# Fitting a nanobody to a PilT domain protein

A tyrosine sits at the heart of this site on a PilT protein domain protein from Spirochaetia. Leucines and isoleucines form a hydrophobic pocket beside it, and charged and polar side chains line the rim.

Target sequence: MKRILIDTNIILDYLMNRDPFFENSKKIIDLCVNNIIECYIAAHTITNLFYILRKYYSYSERKEIILELYKIFTIIPIDDKKINLVLIDKDCKDIEDGLQIECAKEYDLDYIVTRNTSDFFNSKIKAIEHNIFITLIE

Starting nanobody: EVQLVESGGGLVQTGGSLRLSCTASGSMFLFKDMGWYRQVPGTQYELVAGIDERGSTDYEDSVKGRFTISRDNAKNTLYLQMNSLKPEDTGMYYCAGRRIFRLPESWGQGTQVTVSS

Backbone model:
């Protein structure tokens, strides 16, 4: 059973129906729901979702969405060690992507599933596009 | 666990109207897609009308212009307004939907619609 970190954008594309990525994001989410793969997200994905979804949902509605997400994803905590590793990494160009990489490393996950692997350049944990990952599992 | 309960079916003459309702026991906004399906006994279920969380609708060709699907998230209710009913619209009508982060689809028990000539 593959153990994967789900990039924040996969969840956003699914929740917000963002084409052309929605269908592949839905397929990844369905694999998580059916327990075909073990699905993880970094804790800061939660706060990113809360902020971005404010344009579409009330505060209480966003809490309900996050509670549903808790039922299928394992949340990897963000601690000072991961933050420090990201901040001292001179090759890190995006702190949020860097924190996802450190979470995937800590849990020794198989893949980071994303729509754009270039965002995860030099990750020790292999990044794979959702469309390619779906083919690998099927 | 979310329950869907249909109501509003009944007997109506050709050319008449009915409004079906489907009430969700939980928050309706959590459904990505909802729809009305119908079945004549011994046949497969067919999608009559669908609606997503943003209000985008889709209809079977035979009901376009006659049926209108809508949702009221504040009342946790999905509607199907059926106008200009024909005998071929007779069947059991089911409300169904798939919640975010959930499989399989949730289905109601159904409500009978009978259109007499």
């Amino acid at each position: 059973m593959k153990r994967i970190l789900i990039d924040t954008n996969i969840i956003l594309d699914y929740l917000m129906n963002r084409d052309p990525f929605f269908e592949n994001s839905k397929k990844i989410i369905d694999l998580c729901v059916n327990n075909i793969i073990e699905c993880y997200i970094a804790a800061h994905t939660i706060t990113n979702l809360f902020y971005i979804l404010r344009k579409y949902y009330s505060y209480s509605e966003r809490k309900e969405i996050i509670l549903e997400l808790y039922k299928i994803f394992t949340i990897i905590p963000i601690d000072d060690k991961k933050i420090n590793l990201v901040l001292i990494d001179k090759d890190c160009k995006d702190i949020e992507d860097g924190l996802q990489i450190e979470c995937a490393k800590e849990y020794d996950l198989d893949y980071i599933v994303t729509r754009n692997t270039s965002d995860f350049f030099n990750s020790k944990i292999k990044a794979i596009e959702h469309n390619i990952f779906i083919t690998l599992i099927e | 666990e979310v329950q869907l309960v249909e109501s509003g079916g009944g007997l109506v003459q050709t050319g008449g109207s009915l409004r079906l309702s489907c009430t969700a026991s939980g928050s309706m906004f959590l459904f990505k897609d909802m729809g009305w399906y119908r079945q004549v006994p011994g046949t497969q279920y067919e999608l009559v009308a669908g609606i997503d969380e943003r209000g985008s609708t889709d209809y079977e060709d035979s009901v376009k212009g006659r049926f209108t699907i809508s949702r009221d998230n504040a009342k946790n209710t999905l509607y199907l307004q059926m106008n200009s009913l024909k005998p071929e619209d007779t069947g059991m009508y089911y409300c169904a939907g798939r919640r975010i982060f959930r499989l399989p689809e949730s289905w109601g028990q159904g409500t009978q619609v009978t259109v007499s000539s």

All structures and outcomes here are computed with a structural model, so they are plausible but unconfirmed by measurement.

That tyrosine is the target's Tyr14. The binder's CDR3 loop meets it with Ile100 and Phe101, CDR1 stretches from it toward the target's Glu64, and CDR2 lies by the target's Asn17. Numbering is sequential along each chain and follows no antibody scheme. Every mutation is in the binder, and each candidate is compared with the working design, the best so far.

## The pocket and its neighbours

Q: What happens with Glu53Asn + Ile100Pro?

A: Predicted affinity decreases sharply. Glu53 hydrogen-bonds to the target's Asn17, and Ile100 rests against its Tyr14, Leu15 and Ile65. Proline could distort CDR3, but the candidate has no reliable pose in which to check.

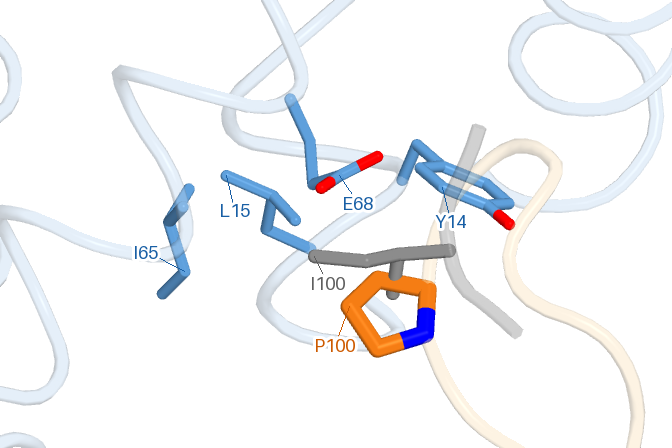
Ile100Pro near target Tyr14, Leu15 and Ile65, with the old side chain gray, the new one orange and target residues blue. These views use one predicted model apiece and draw its polar contacts as dashes; the text follows the consensus of the predictions, so the two can differ.

Q: How does Lys32Leu + Arg54Met + Leu103Thr fare?

A: Computed binding goes far down, and the pose becomes uncertain. Lys32 and Arg54 hydrogen-bond to the target's backbone from Tyr14 to Met16, which leucine and methionine side chains cannot imitate. Threonine also offers less hydrophobic surface where Leu103 meets the target's Asp30 and Val33.

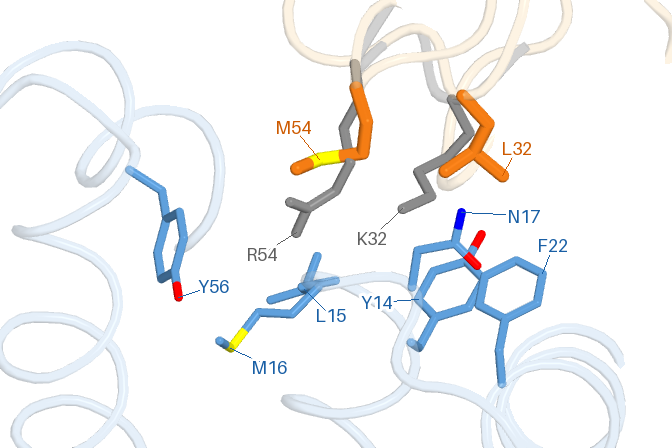
Lys32Leu and Arg54Met near target Tyr14, Met16, Asn17 and Phe22.

Q: What about larger side chains, with Ser27Glu + Ile100Phe + Phe101Trp?

A: Predicted binding is much weaker, with no dependable placement. Phe101 already nestles among the target's Tyr14, Leu15, Ile29, Leu69 and Ile72, so extra bulk may crowd the pocket. Glu27 may also repel the target's Glu64, the hydrogen-bond partner of Ser27.

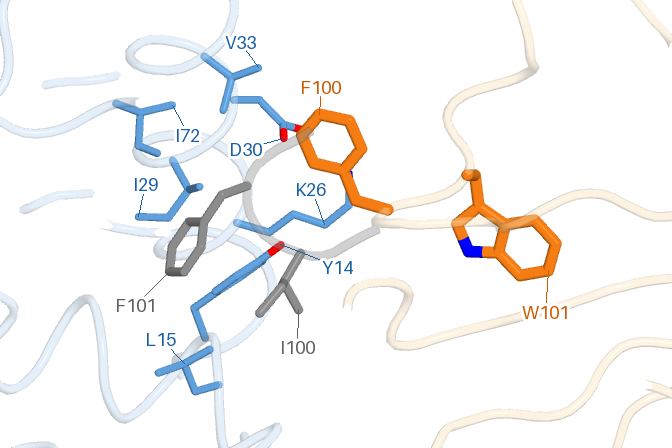
Phe101Trp and Ile100Phe, overlaid on the earlier pose, near target Tyr14, Leu15, Ile29 and Ile72.

Q: Where does Lys32Leu + Glu53Asn lead?

A: To a large decrease in predicted affinity. Both original residues hydrogen-bond to the target's Asn17. Changing them together may loosen that edge, though the new contacts are unresolved.

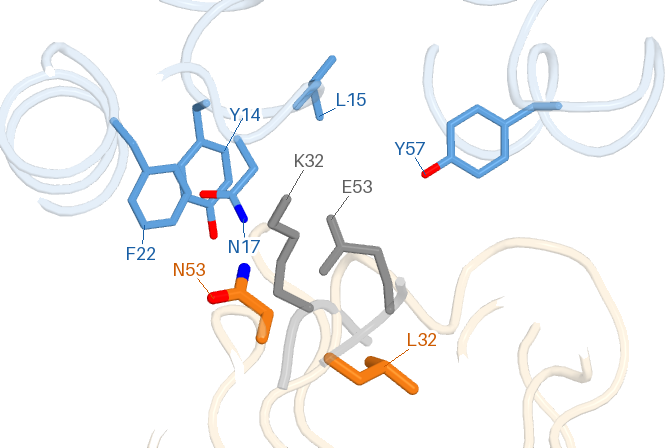
Lys32Leu and Glu53Asn near target Tyr14, Asn17, Phe22 and Tyr57.

Q: What does Ile100Asn + Phe101Leu + Arg102Ser do?

A: Computed binding goes down steeply, leaving no trustworthy pose. CDR3 gives up a hydrophobic side chain, an aromatic ring and the arginine that forms a salt bridge with the target's Glu68. Any of these could matter.

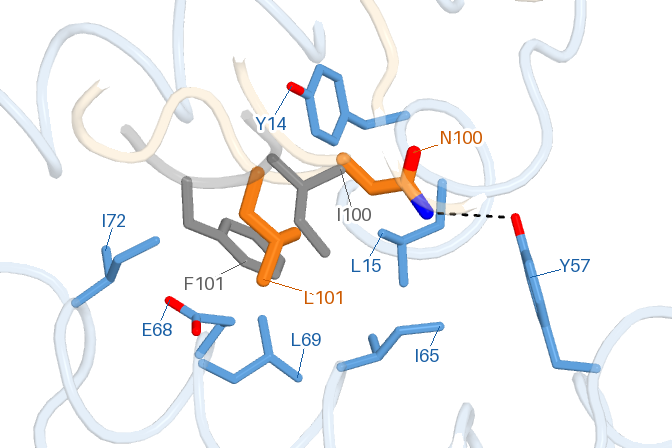
Phe101Leu and Ile100Asn near target Tyr14, Leu15, Ile65 and Leu69.

Q: And Arg54Lys + Phe101Thr?

A: Predicted binding is far weaker, and the binder's position is unclear. Lysine keeps the charge beside the target's Met16, so the likelier cause is small, polar threonine leaving the pocket underfilled.

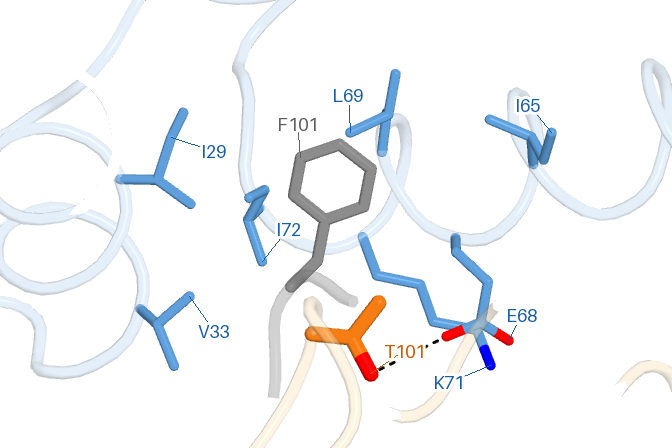
Phe101Thr near target Ile29, Leu69 and Ile72.

## The charged rim

Q: What follows from Phe29Ala + Arg98Leu?

A: Predicted affinity decreases. Phe29 covers the target's Tyr57, Glu61, Glu64 and Ile65, while Arg98 pairs with its Asp30 despite the like-charged Lys26 nearby. The candidate loses both ring and charge, and cannot be placed reliably.

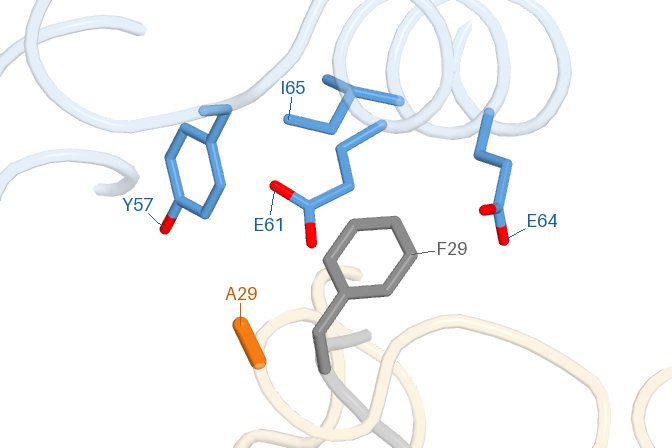
Phe29Ala near target Tyr57, Glu61, Glu64 and Ile65.

Q: How does Ser27Arg + Arg54Lys + Ile100Ser compare?

A: Computed binding goes down a long way, without a settled pose. Arginine might suit the target's Glu64, and lysine might still reach its Met16 backbone. Serine, however, is probably a poor cover for the target's hydrophobic Leu15 and Ile65.

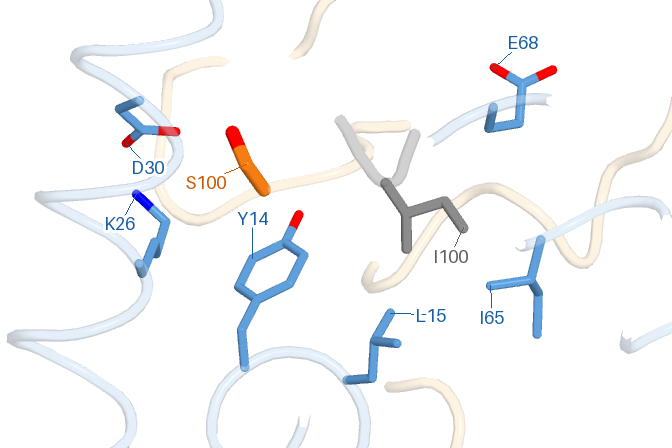
Ile100Ser, overlaid on the earlier pose, near target Tyr14, Leu15 and Ile65.

Q: What comes of Leu30Phe + Arg98Glu + Ile100Val?

A: Predicted binding is much weaker. Glu98 would face the target's Asp30 with a like charge, Phe30 adds bulk where leucine meets its Ile65 and Glu68, and Val100 shortens a pocket contact. With the pose unresolved, all remain suspects. The starting sequence is still the working design.

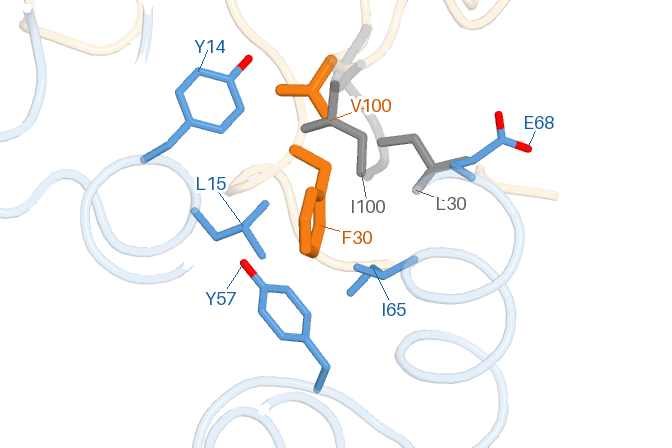
Leu30Phe and Ile100Val near target Leu15, Ile65 and Glu68.

## The flanks at target Asn17 and Val33

Q: What is the effect of Glu53Asn + Arg54Met?

A: Predicted affinity increases, and this becomes the working design. Asn53 keeps the hydrogen bond to the target's Asn17 and adds others to its Tyr57 and Leu15 backbone. Met54 trades a backbone bond for packing against the target's Met16, Asn17 and Tyr56. The binder's Asp52 gains a bond to Asn17, while its Lys32 loses the one to Leu15. A neutral amide beside a flexible hydrophobic chain seems to suit this mixed surface, although each mutation appears earlier in losing combinations.

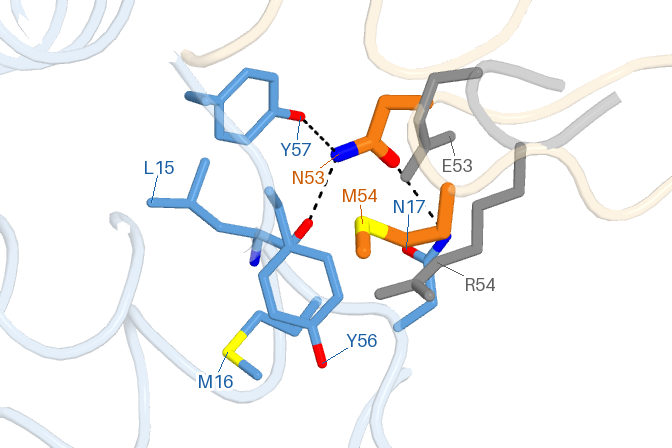
Arg54Met and Glu53Asn near target Leu15, Met16, Asn17, Tyr56 and Tyr57.

Q: On this background, what does Leu30Phe + Leu103Val do?

A: Computed binding goes sharply down, and no clear pose emerges. Leu30 lies along the target's Glu64, Ile65 and Glu68, where a ring may not fit. Valine may also cover the target's Asp30 and Val33 less well than Leu103.

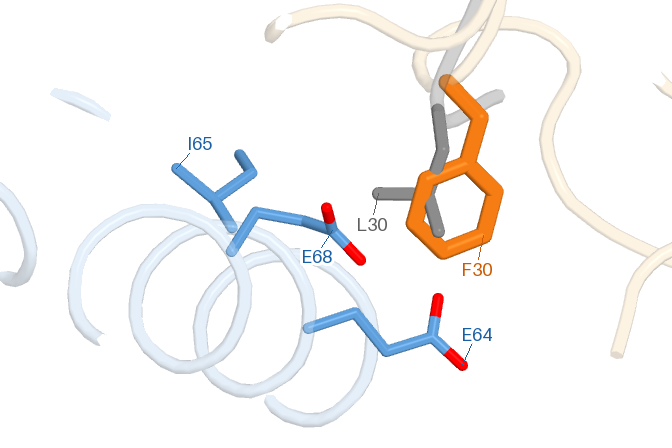
Leu30Phe near target Glu64, Ile65 and Glu68.

Q: And Asp52Asn + Leu103Thr?

A: Predicted binding is stronger, and both mutations carry forward. Thr103 keeps contact with the target's Val33 and adds a hydrogen bond to its Asn34, which valine's side chain could not supply. This may outweigh losses elsewhere: Asn52 only grazes the target's Asn17, and the binder's Ser27 and Asn53 lose their respective bonds to the target's Glu64 and Asn17.

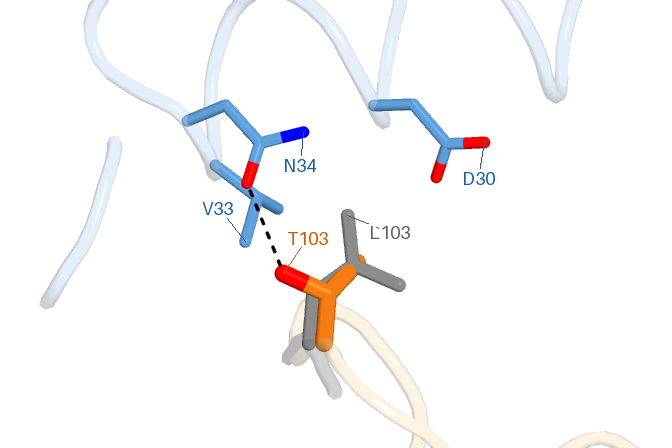
Leu103Thr near target Asp30, Val33 and Asn34.

## CDR1 and the aromatic surface

Q: What happens with Phe29Ala + Lys32Leu + Ile100Pro?

A: Predicted affinity is about unchanged, so the working design stays. Ala29 scarcely reaches the target, and Pro100 keeps the target's Leu15 but loses its Ile65. Leu32 gives up lysine's bond to the target's Tyr14, yet still packs there and bonds to Asn17 through its own backbone. New contacts from the binder's Leu30 to the target's Tyr57 and Glu61 may help offset the losses.

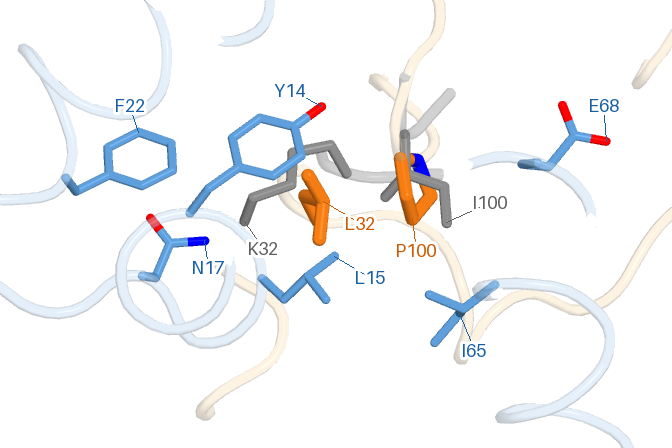
Lys32Leu and Ile100Pro near target Tyr14, Leu15, Asn17 and Ile65.

Q: How does Lys32Leu + Glu105Leu fare?

A: Computed binding goes far down, with no reliable placement. Glu105 has no lasting target contact, so suspicion falls on losing lysine's bonds to the target's Tyr14 and Asn17. An effect on CDR3 shape is also possible.

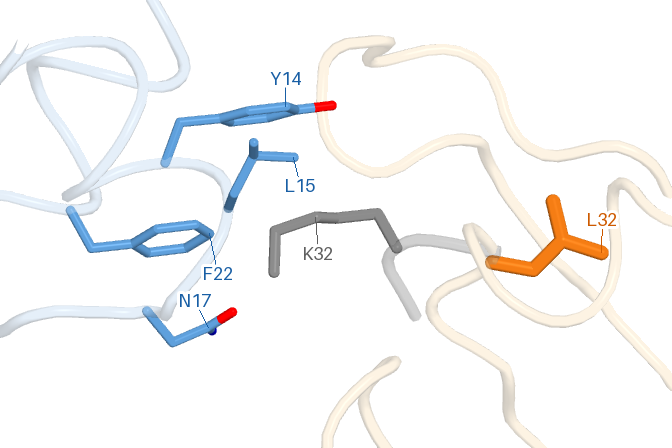
Lys32Leu, overlaid on the earlier pose, near target Tyr14, Leu15, Asn17 and Phe22.

Q: What about Phe29Ala + Lys32Leu + Asp58Lys?

A: Computed binding goes up, giving a new working design. Leu32 lies against the target's Tyr14, Phe22 and Lys26, with a backbone bond to Asn17. Ala29 retains the target's Tyr57 and Glu61, and Ser27 regains its bond to the target's Glu64, although the binder's Arg98 and Arg99 lose salt bridges. Lys58, in CDR2, makes no steady contact. Leu32 has avoided a loss only alongside Ala29, suggesting that the smaller residue lets CDR1 settle differently.

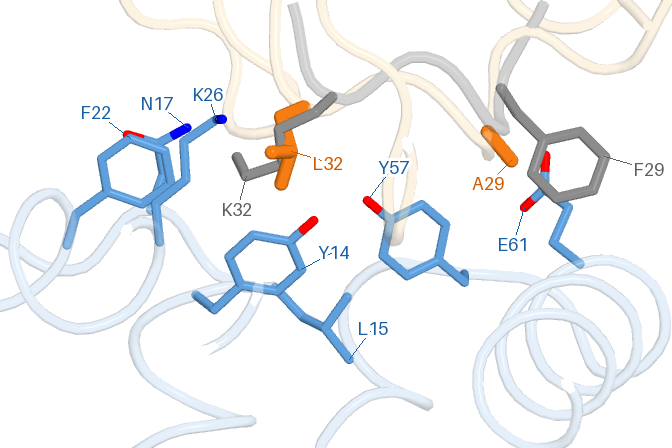
Lys32Leu and Phe29Ala near target Tyr14, Phe22, Lys26, Tyr57 and Glu61.

Q: Where does Leu32His + Asn52Ser lead?

A: Predicted affinity decreases greatly. His32 bonds to the target's Tyr14 backbone and touches its Asn17 and Phe22, but loses leucine's packing against Tyr14 and Lys26. Ser52 keeps little of asparagine's contact with the target's Asn17. The lost packing apparently outweighs the returning salt bridges of the binder's Arg98 and Arg99.

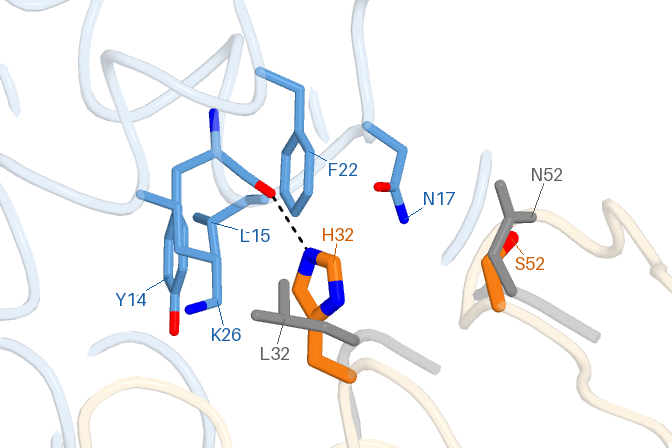
Leu32His and Asn52Ser near target Tyr14, Asn17, Phe22 and Lys26.

## Along CDR3

Q: What follows from Met34Ile + Arg98Leu + Pro104Glu?

A: Predicted binding is stronger, and all three join the working design. Arg98, by now without its salt bridge, sits against the target's Lys26. Leucine hardly touches that residue and plausibly relieves the repulsion. The binder's Arg99 also gains a salt bridge to the target's Glu64. Positions 34, in CDR1, and 104 have no steady target contact before or after, so their roles are unexplained.

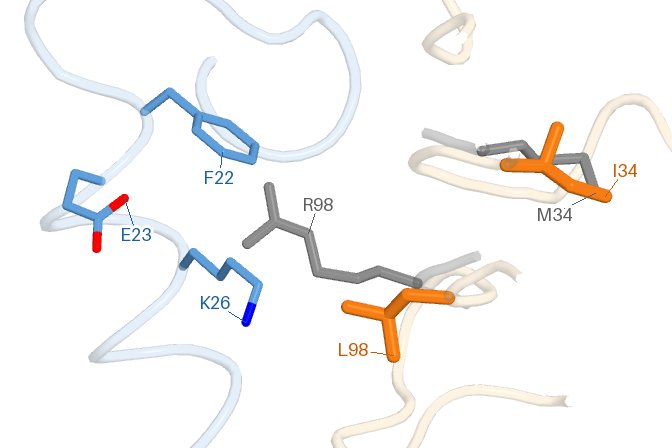
Arg98Leu and Met34Ile, shown with target Phe22, Glu23 and Lys26.

Q: What does Leu30Thr + Phe101Leu + Thr103Val do?

A: Computed binding goes down steeply. Leu101 keeps the backbone bond to the target's Tyr14 but loses packing against its Tyr14, Leu15 and Ile29. Thr30 holds the target's Glu64 while releasing Glu61 and Ile65, and Val103 loses the bond to the target's Asn34. Each loss may contribute.

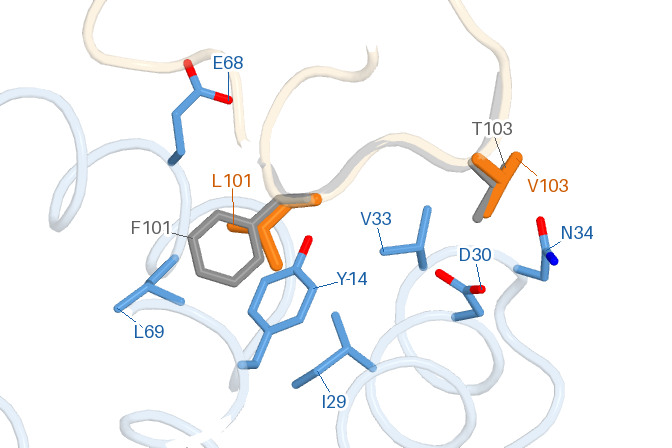
Phe101Leu and Thr103Val near target Tyr14, Ile29, Val33 and Asn34.

## The whole interface

The best design is the one completed by Met34Ile + Arg98Leu + Pro104Glu. Its predicted binding is far stronger than the starting nanobody's, and its interface is modelled with confidence.

Final sequence: EVQLVESGGGLVQTGGSLRLSCTASGSMALFLDIGWYRQVPGTQYELVAGINNMGSTKYEDSVKGRFTISRDNAKNTLYLQMNSLKPEDTGMYYCAGLRIFRTEESWGQGTQVTVSS

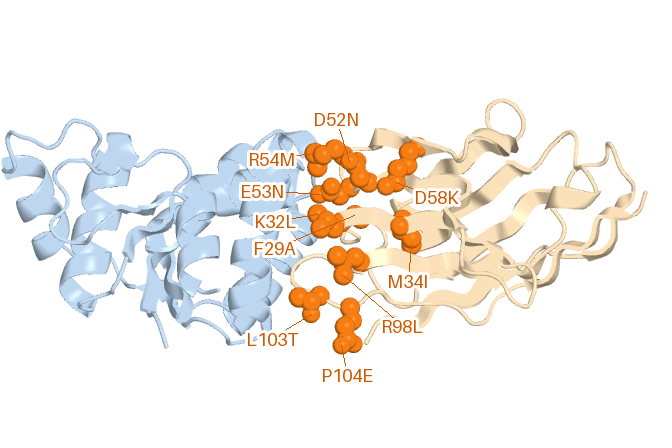
The final complex, with the target pale blue, the binder pale orange and side chains that differ from the start as orange spheres.

Every candidate combines mutations, so preferences at single positions are inferences. In the pocket, the predictions favor binder Phe101, supported by the hydrophobic Ile100 and Leu30. On the flanks, they favor an amide at 53 for hydrogen bonding, methionine at 54 against the target's Met16 and Tyr56, and threonine at 103 to reach its Asn34. Leucine at 32 suits the target's Tyr14 and Phe22 when alanine occupies binder position 29.

Along the acidic rim, the favored design keeps Ser27 and Arg99 facing the target's Glu64, and Arg102 facing its Glu68. Near the target's Lys26, a neutral residue at binder position 98 is favored once the salt bridge there is gone.

The predictions argue against resizing Phe101 or Leu30, putting a small polar residue at 100, using valine at 103, or introducing Leu32 while Phe29 remains. They also favor judging each mutation in context, since the same one can appear in both a weaker and a stronger predicted binder.